The target is a nuclear transport factor 2 family protein from Hoeflea, possibly a single domain of it. Its binding site combines a helical face (Ala44, Glu47, Trp48), hydrophobic strand residues (Leu29, Val34, Tyr78, Phe80, Ile87) and loop residues (Asp31, Leu32, Asp108).

Target sequence: MLDRWYTALFDVNRVAIADLLADDAVITLEDLGVTQTKAEFIEALDEWEEAVENANLAWQLEAGTESDATRASVLVCYQFPDNETMIREVFGFHDSKIVSSVQTAVGDSCENF

Starting binder, a nanobody: QVQLVETGGGLVQAGGSLRLSCVASGGTFSIAAMGWFRQAPGKERDFVAGIIKFADMKYYQDSVKGRFTISRDNAKNTVYLQMNSLKPEDTAVYYCKASVTYTSSDEESEDVWGRGTLVTVSS

Structure prediction before any mutation:
Amino acid sequence: MLDRWYTALFDVNRVAIADLLADDAVITLEDLGVTQTKAEFIEALDEWEEAVENANLAWQLEAGTESDATRASVLVCYQFPDNETMIREVFGFHDSKIVSSVQTAVGDSCENF
Amino acid sequence: QVQLVETGGGLVQAGGSLRLSCVASGGTFSIAAMGWFRQAPGKERDFVAGIIKFADMKYYQDSVKGRFTISRDNAKNTVYLQMNSLKPEDTAVYYCKASVTYTSSDEESEDVWGRGTLVTVSS
């Protein structure tokens, strides 16, 4: 599921993204104190598409954490022309769909990735 | 310690515009996100607009979409809020918030708040 998710994000595959998100999914941006519905997340993909055009993305499971059919903790490194950011993304899953994602910045460099 | 200073508040007529600025300073830090919150009299502090460092992604409360624009100048550690088509219900104290990490530390990010700037929109 995670590989399909990050592939869809990088390709901006709106159909795949919508299929992976539960209808009641809640995406939390902890650094802003903001939550998004599925519809709000999909609306934001217009801006994401412009940003990712010249970017790279890599992900791995966070070491020392458990993952299973209900949850995963992931480290994602985003590399843009002007900056790098490492994000911890904690997923909740139900019925093979994402029901929650909590995102937190954990670094400004991918050196420790 | 990181300090945030808001400027640009004031009194404006309905339909008018204001531009808020927030400058982050103090020590060595990295800004993961910056945003604006507002608190009207008798109400809780509500999210208005935010921008995150990666991808320059911007987020807006529904009531301000199309009227407010957030932007940043990373060279100045500054975030701006352009407020157009202001309405009396936009009257509030506007607070800047930043989520910061210190580049010389293993510590997690912390939230920093400004002291706020008053925006009054008269009918």

Residues are numbered sequentially along each chain, without an antibody numbering scheme. All structures and changes in binding are computed, not measured. Each mutant is compared with the parent sequence, the best design up to that point, and is discarded unless stated otherwise. Replacements are always in the binder, and the residues they contact belong to the target.

The first mutant, Gly35Leu, alters a CDR1 residue with no consistent target contact. Computed binding goes down sharply. No reliable complex emerges, possibly because leucine crowds the nanobody's own structure.

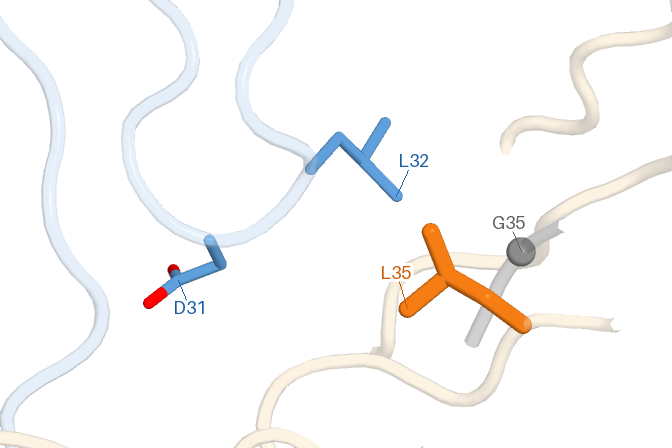
Gly35Leu with target Asp31 and Leu32, showing the old residue in gray, the new one in orange and the target in blue. Only one of the repeated predictions is pictured each time, with dashes for its possible hydrogen bonds; the discussion ignores those that don't recur across predictions.

Gly50Leu enlarges a CDR2 residue that only grazes Leu32. The mutant is a much poorer predicted binder. Its placement is uncertain, and there may be no room here for a side chain.

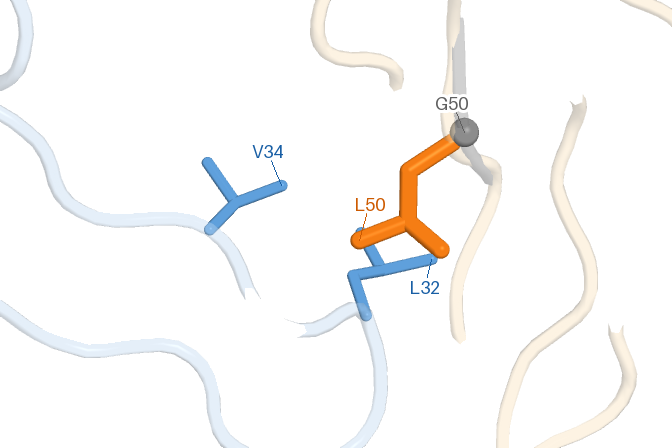
Gly50Leu laid onto the parent's pose, with target Leu32 and Val34.

Asp56Leu removes a CDR2 charge in marginal contact with Glu47. Predicted affinity decreases steeply. With no dependable pose, the contacts offer no explanation, though the aspartate may help shape the loop.

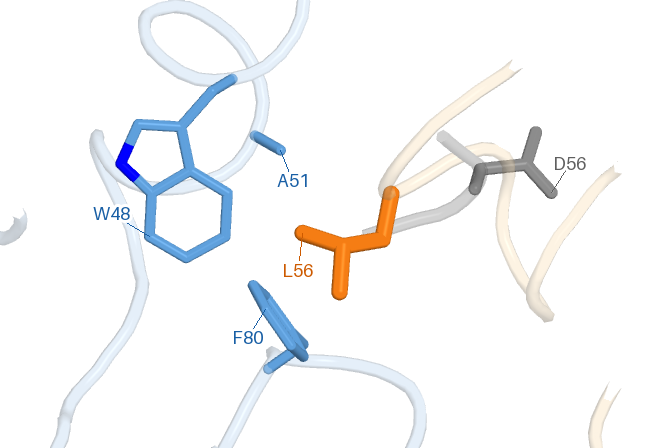
Asp56Leu laid onto the parent's pose, with target Trp48, Ala51 and Phe80.

In CDR3, Ser109Thr adds a methyl group to a residue that brushes Asp31 and Ala105. Computed binding is essentially unchanged. Threonine hydrogen-bonds to the Ala105 backbone, apparently without net benefit.

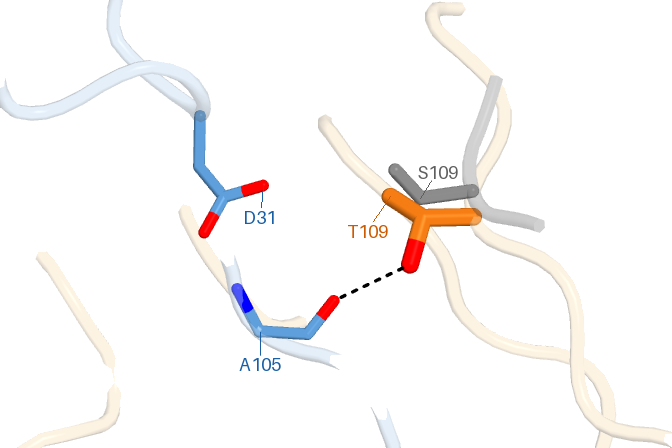
Ser109Thr with target Asp31 and Ala105.

Gly50Asp places a charge at the CDR2 position bordering Leu32. It is predicted to destabilize the complex severely. As with leucine, the binding mode is unresolved, which suggests that size matters more than polarity here.

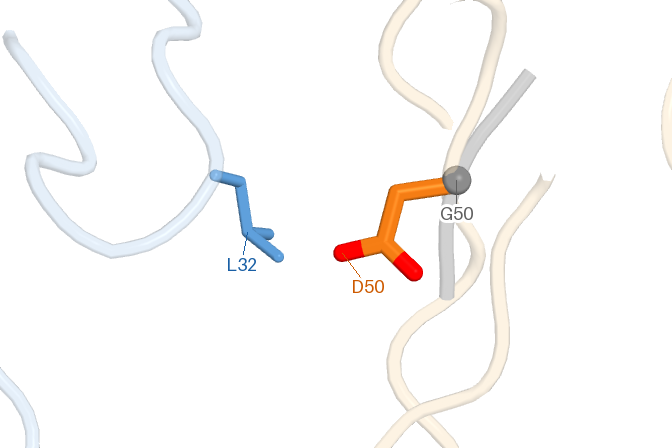
Gly50Asp with target Leu32.

Ser30Tyr replaces a CDR1 serine that lies against Asp108 and hydrogen-bonds to it. Predicted affinity stays about the same. Tyrosine keeps the contact without the hydrogen bond, so that bond seems dispensable.

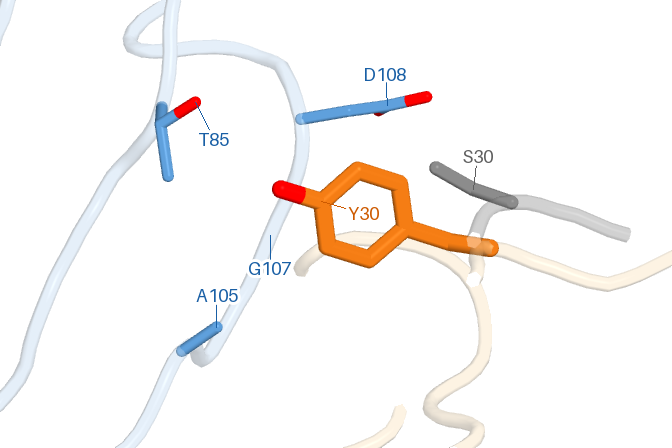
Ser30Tyr with target Thr85, Ala105, Gly107 and Asp108.

Ala55Val enlarges a CDR2 residue that rests on Trp48 and Phe80. The replacement is predicted to impair binding. The complex cannot be modelled with confidence, and a branched side chain may fit poorly against these rings.

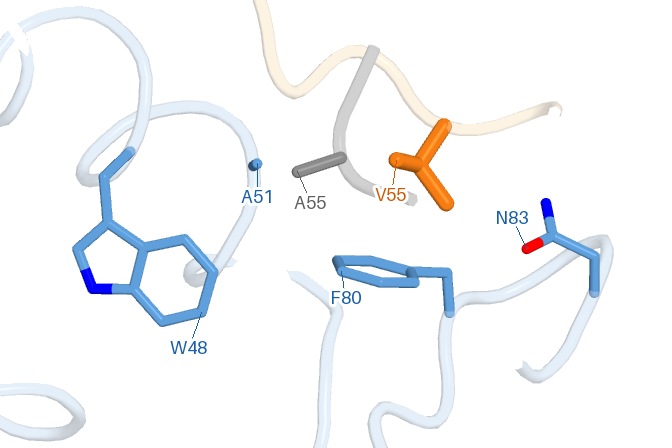
Ala55Val with target Trp48, Ala51, Phe80 and Asn83.

Ser30Leu puts an aliphatic side chain in place of the serine bonded to Asp108. Computed binding goes down, and the pose becomes uncertain. Since tyrosine is tolerated, bulk alone is an unlikely cause; the acidic neighbor may prefer a partly polar residue.

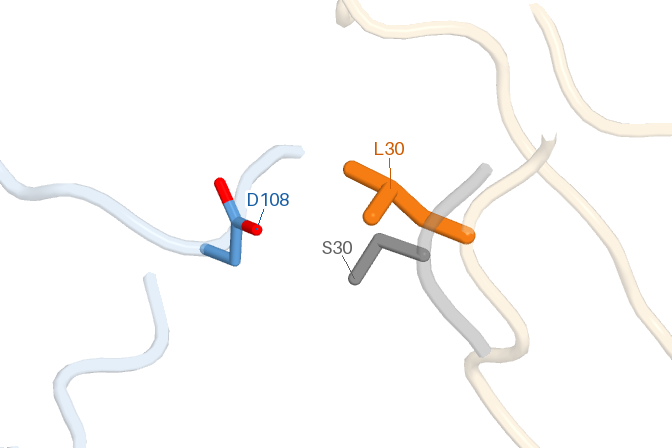
Ser30Leu with target Asp108.

Ala55Tyr introduces a ring where alanine meets Trp48 and Phe80. This mutant is a poorer predicted binder. It has no well-defined pose, and the likely reason is again limited space.

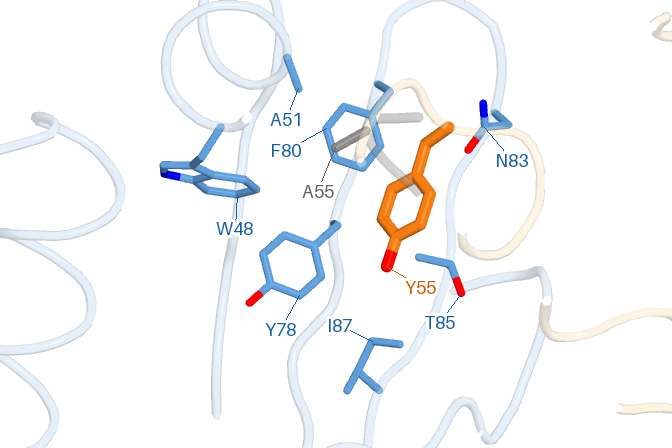
Ala55Tyr with target Trp48, Ala51, Tyr78, Phe80, Asn83, Thr85 and Ile87.

Lys58Thr changes a CDR2 residue that engages Glu47 through a salt bridge and a backbone hydrogen bond. It is predicted to stabilize the complex, and the mutant becomes the parent sequence. The backbone bond persists, while a side-chain hydrogen bond to Glu47 replaces the salt bridge. A short side chain may hold the glutamate at less cost in flexibility than lysine does.

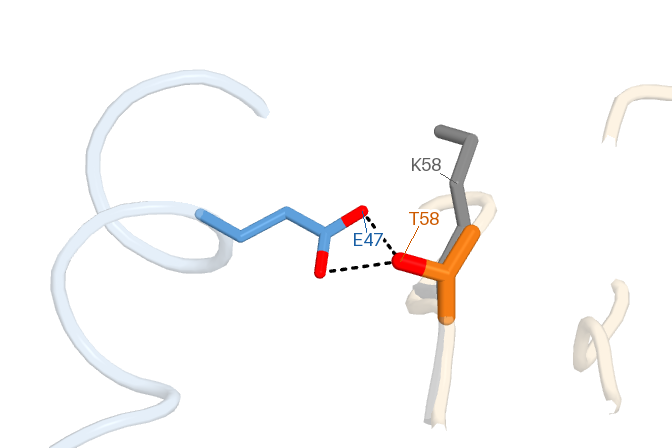
Lys58Thr with target Glu47.

Ala55Val is next made alongside Thr58, with alanine still resting on Trp48 and Phe80. Predicted affinity decreases sharply. The arrangement is again unreliable, consistent with crowding that Thr58 does not relieve.

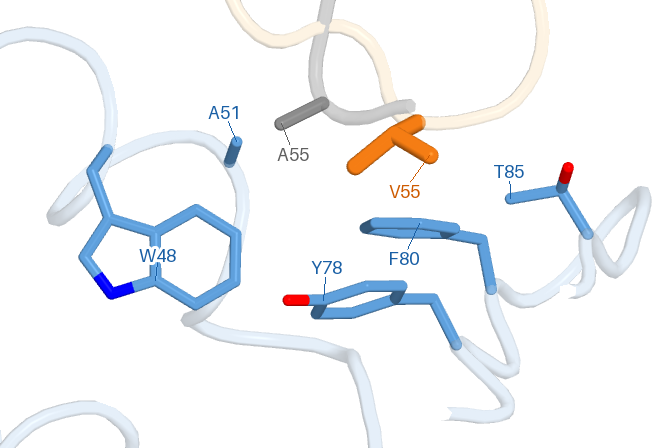
Ala55Val with target Trp48, Ala51, Tyr78, Phe80 and Thr85.

Gly35Glu adds an acidic side chain at the CDR1 position that lacks steady target contact. It is predicted to impair binding greatly and yields no trustworthy complex. The similar result with leucine points to a need for a very small residue.

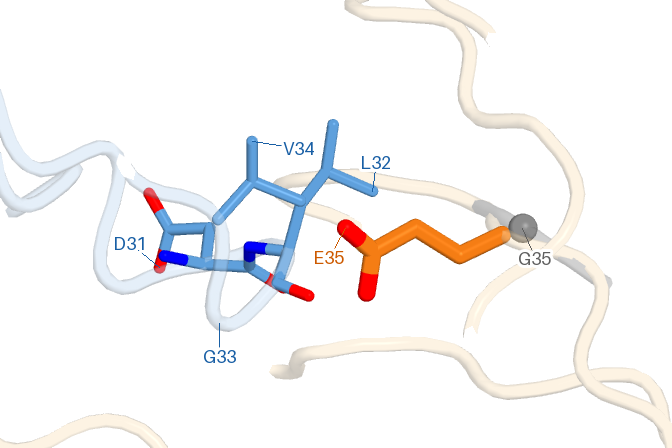
Gly35Glu laid onto the parent's pose, with target Asp31, Leu32, Gly33 and Val34.

Tyr59Met removes a CDR2 ring that covers Leu29, Leu32 and Gln36. Computed binding goes down. Methionine reaches Leu29 and Gln36 but not Leu32, and a flexible chain probably covers this patch less well than a broad ring.

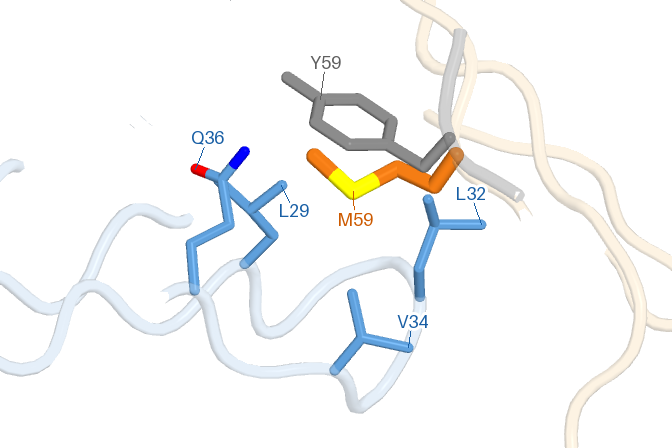
Tyr59Met with target Leu29, Leu32, Val34 and Gln36.

Ala55Gly deletes the methyl group that touches Trp48 and Phe80. Predicted affinity increases, and the replacement joins Thr58 in the parent sequence. Glycine only skims Ala51 and Phe80, but contacts appear elsewhere. Binder Lys53 hydrogen-bonds to the Glu84 backbone, binder Thr101 meets Ala105, and binder Ser109 forms a backbone-to-backbone hydrogen bond with Ala105. Less bulk or more backbone freedom may let the nanobody settle closer, in keeping with the losses for valine and tyrosine.

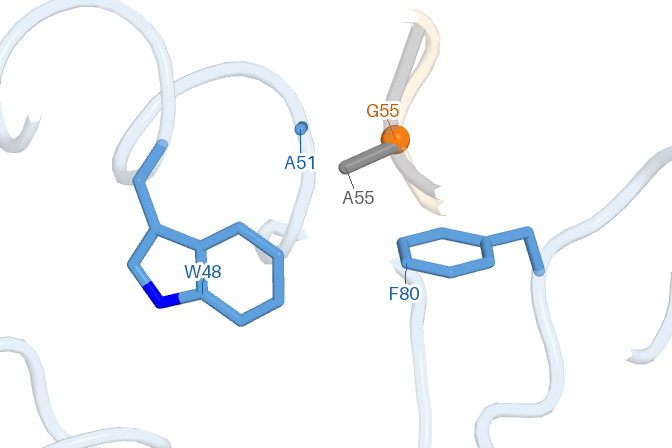
Ala55Gly with target Trp48, Ala51 and Phe80.

Phe54Pro replaces a CDR2 ring nestled among Trp48, Tyr78, Phe80, Thr85 and Ile87. The mutant is a better predicted binder and becomes the parent sequence. Proline keeps these contacts except Thr85, which binder Lys53 takes up while leaving Asn83 and the Glu84 backbone. Binder Ser30 regains its hydrogen bond to Asp108, and binder Tyr59 loses Leu32. Proline may stiffen the loop while still suiting the hydrophobic pocket, although these mixed shifts leave the cause open.

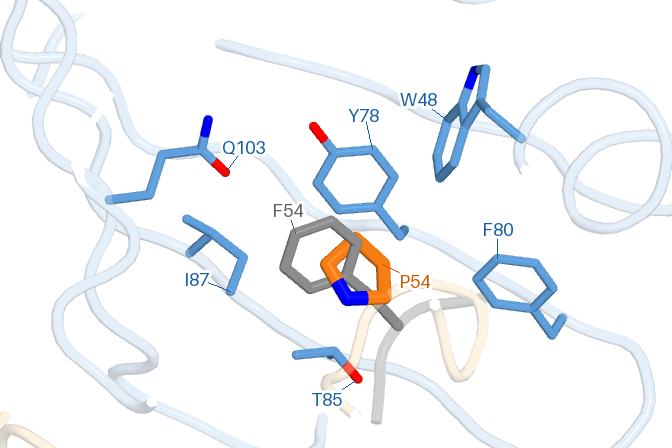
Phe54Pro with target Trp48, Tyr78, Phe80, Thr85, Ile87 and Gln103.

Met57Lys puts a charge on a CDR2 residue that lies along Ala44, Glu47 and Trp48. It is predicted to destabilize the complex strongly. Lysine retains only a faint contact with Glu47, and binder Asp62 moves away from the like-charged Glu40. Despite the nearby acid, this position seems to need nonpolar contact with the helix.

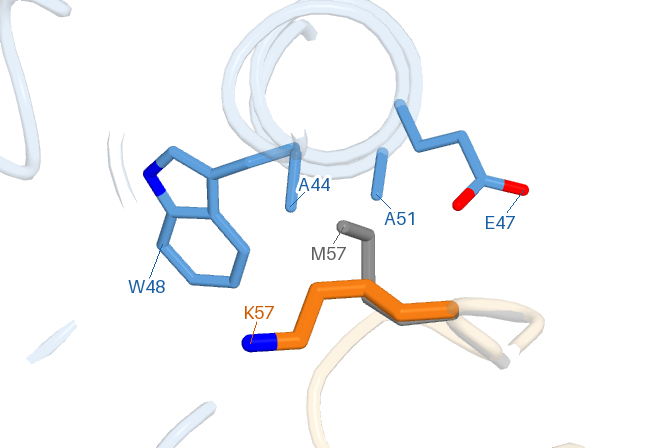
Met57Lys with target Ala44, Glu47, Trp48 and Ala51.

Ser104Asn alters a CDR3 residue in light contact with Val106 and Gly107. Computed binding holds roughly level. Asparagine makes no lasting contact, while binder Thr101 gains one with Gly107, suggesting that position 104 is peripheral.

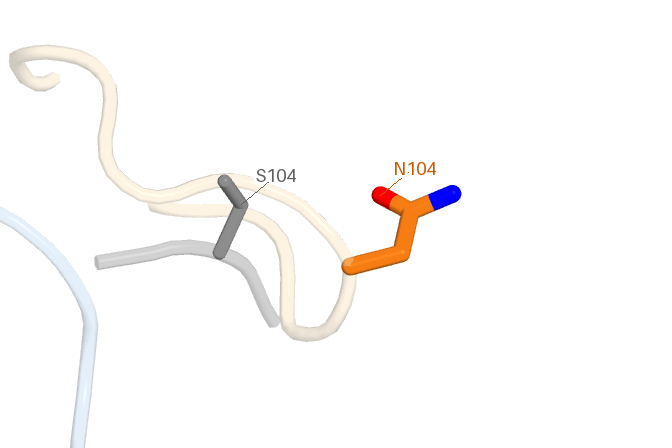
Ser104Asn, with the parent laid onto the mutant's pose and no target residue near enough to draw.

Ser99Trp enlarges a CDR3 residue that sits against Asp31 and hydrogen-bonds to it. Predicted affinity decreases by a large margin. Tryptophan still touches Asp31, but both its position's hydrogen bond and that of binder Ser109 to this aspartate are lost, and binder Asp62 leaves the vicinity of Glu40. The large ring probably disrupts a close polar fit.

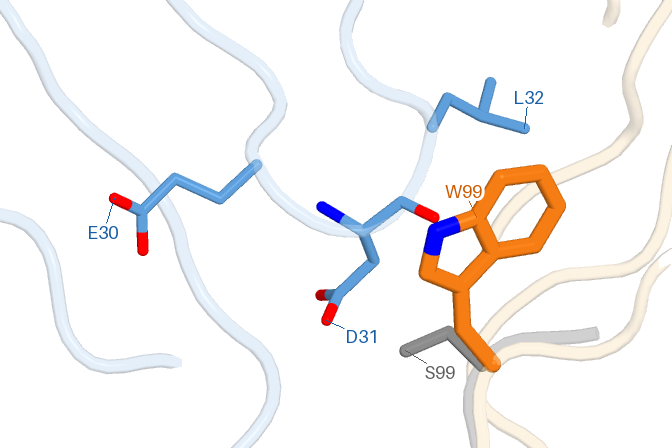
Ser99Trp with target Glu30, Asp31 and Leu32.

The best design carries Phe54Pro, Ala55Gly and Lys58Thr, all in CDR2. It is a far better predicted binder than the starting nanobody, and its interface is modelled with confidence.

Final sequence: QVQLVETGGGLVQAGGSLRLSCVASGGTFSIAAMGWFRQAPGKERDFVAGIIKPGDMTYYQDSVKGRFTISRDNAKNTVYLQMNSLKPEDTAVYYCKASVTYTSSDEESEDVWGRGTLVTVSS

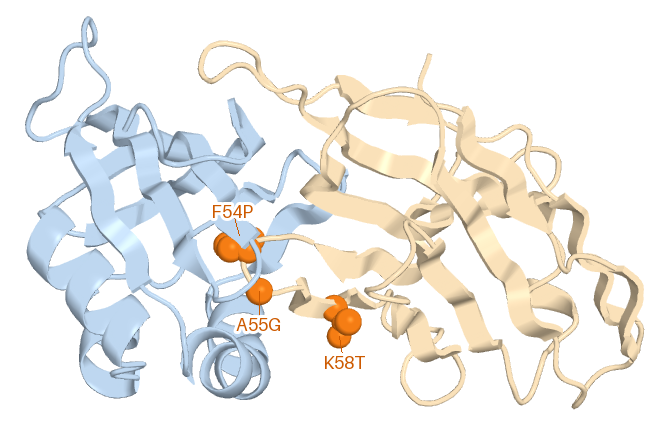
The final complex, with the target in pale blue, the binder in pale orange and the side chains that differ from the start as orange spheres.

Against this target, the predictions favor a compact CDR2 fitted to the hydrophobic surface around Trp48. The preferred binder residues are proline at 54 in the pocket of Trp48, Tyr78, Phe80 and Ile87, glycine at 55, nonpolar methionine at 57 along the helix, and aromatic tyrosine at 59 over Leu29 and Gln36. The target's acids are served well by small hydroxyl side chains, with binder Thr58 at Glu47, Ser99 and Ser109 at Asp31, and Ser30 at Asp108, where tyrosine is also tolerated. Binder Ala33, Phe47 and Ile52 cover Leu32 and Val34, and binder Glu108 forms a salt bridge with Arg88, although these positions are untested. The predictions argue against enlarging binder positions 35, 50, 55 and 99, against leucine at 30 or 56, and against trading the nonpolar contact at 57 for a positive charge.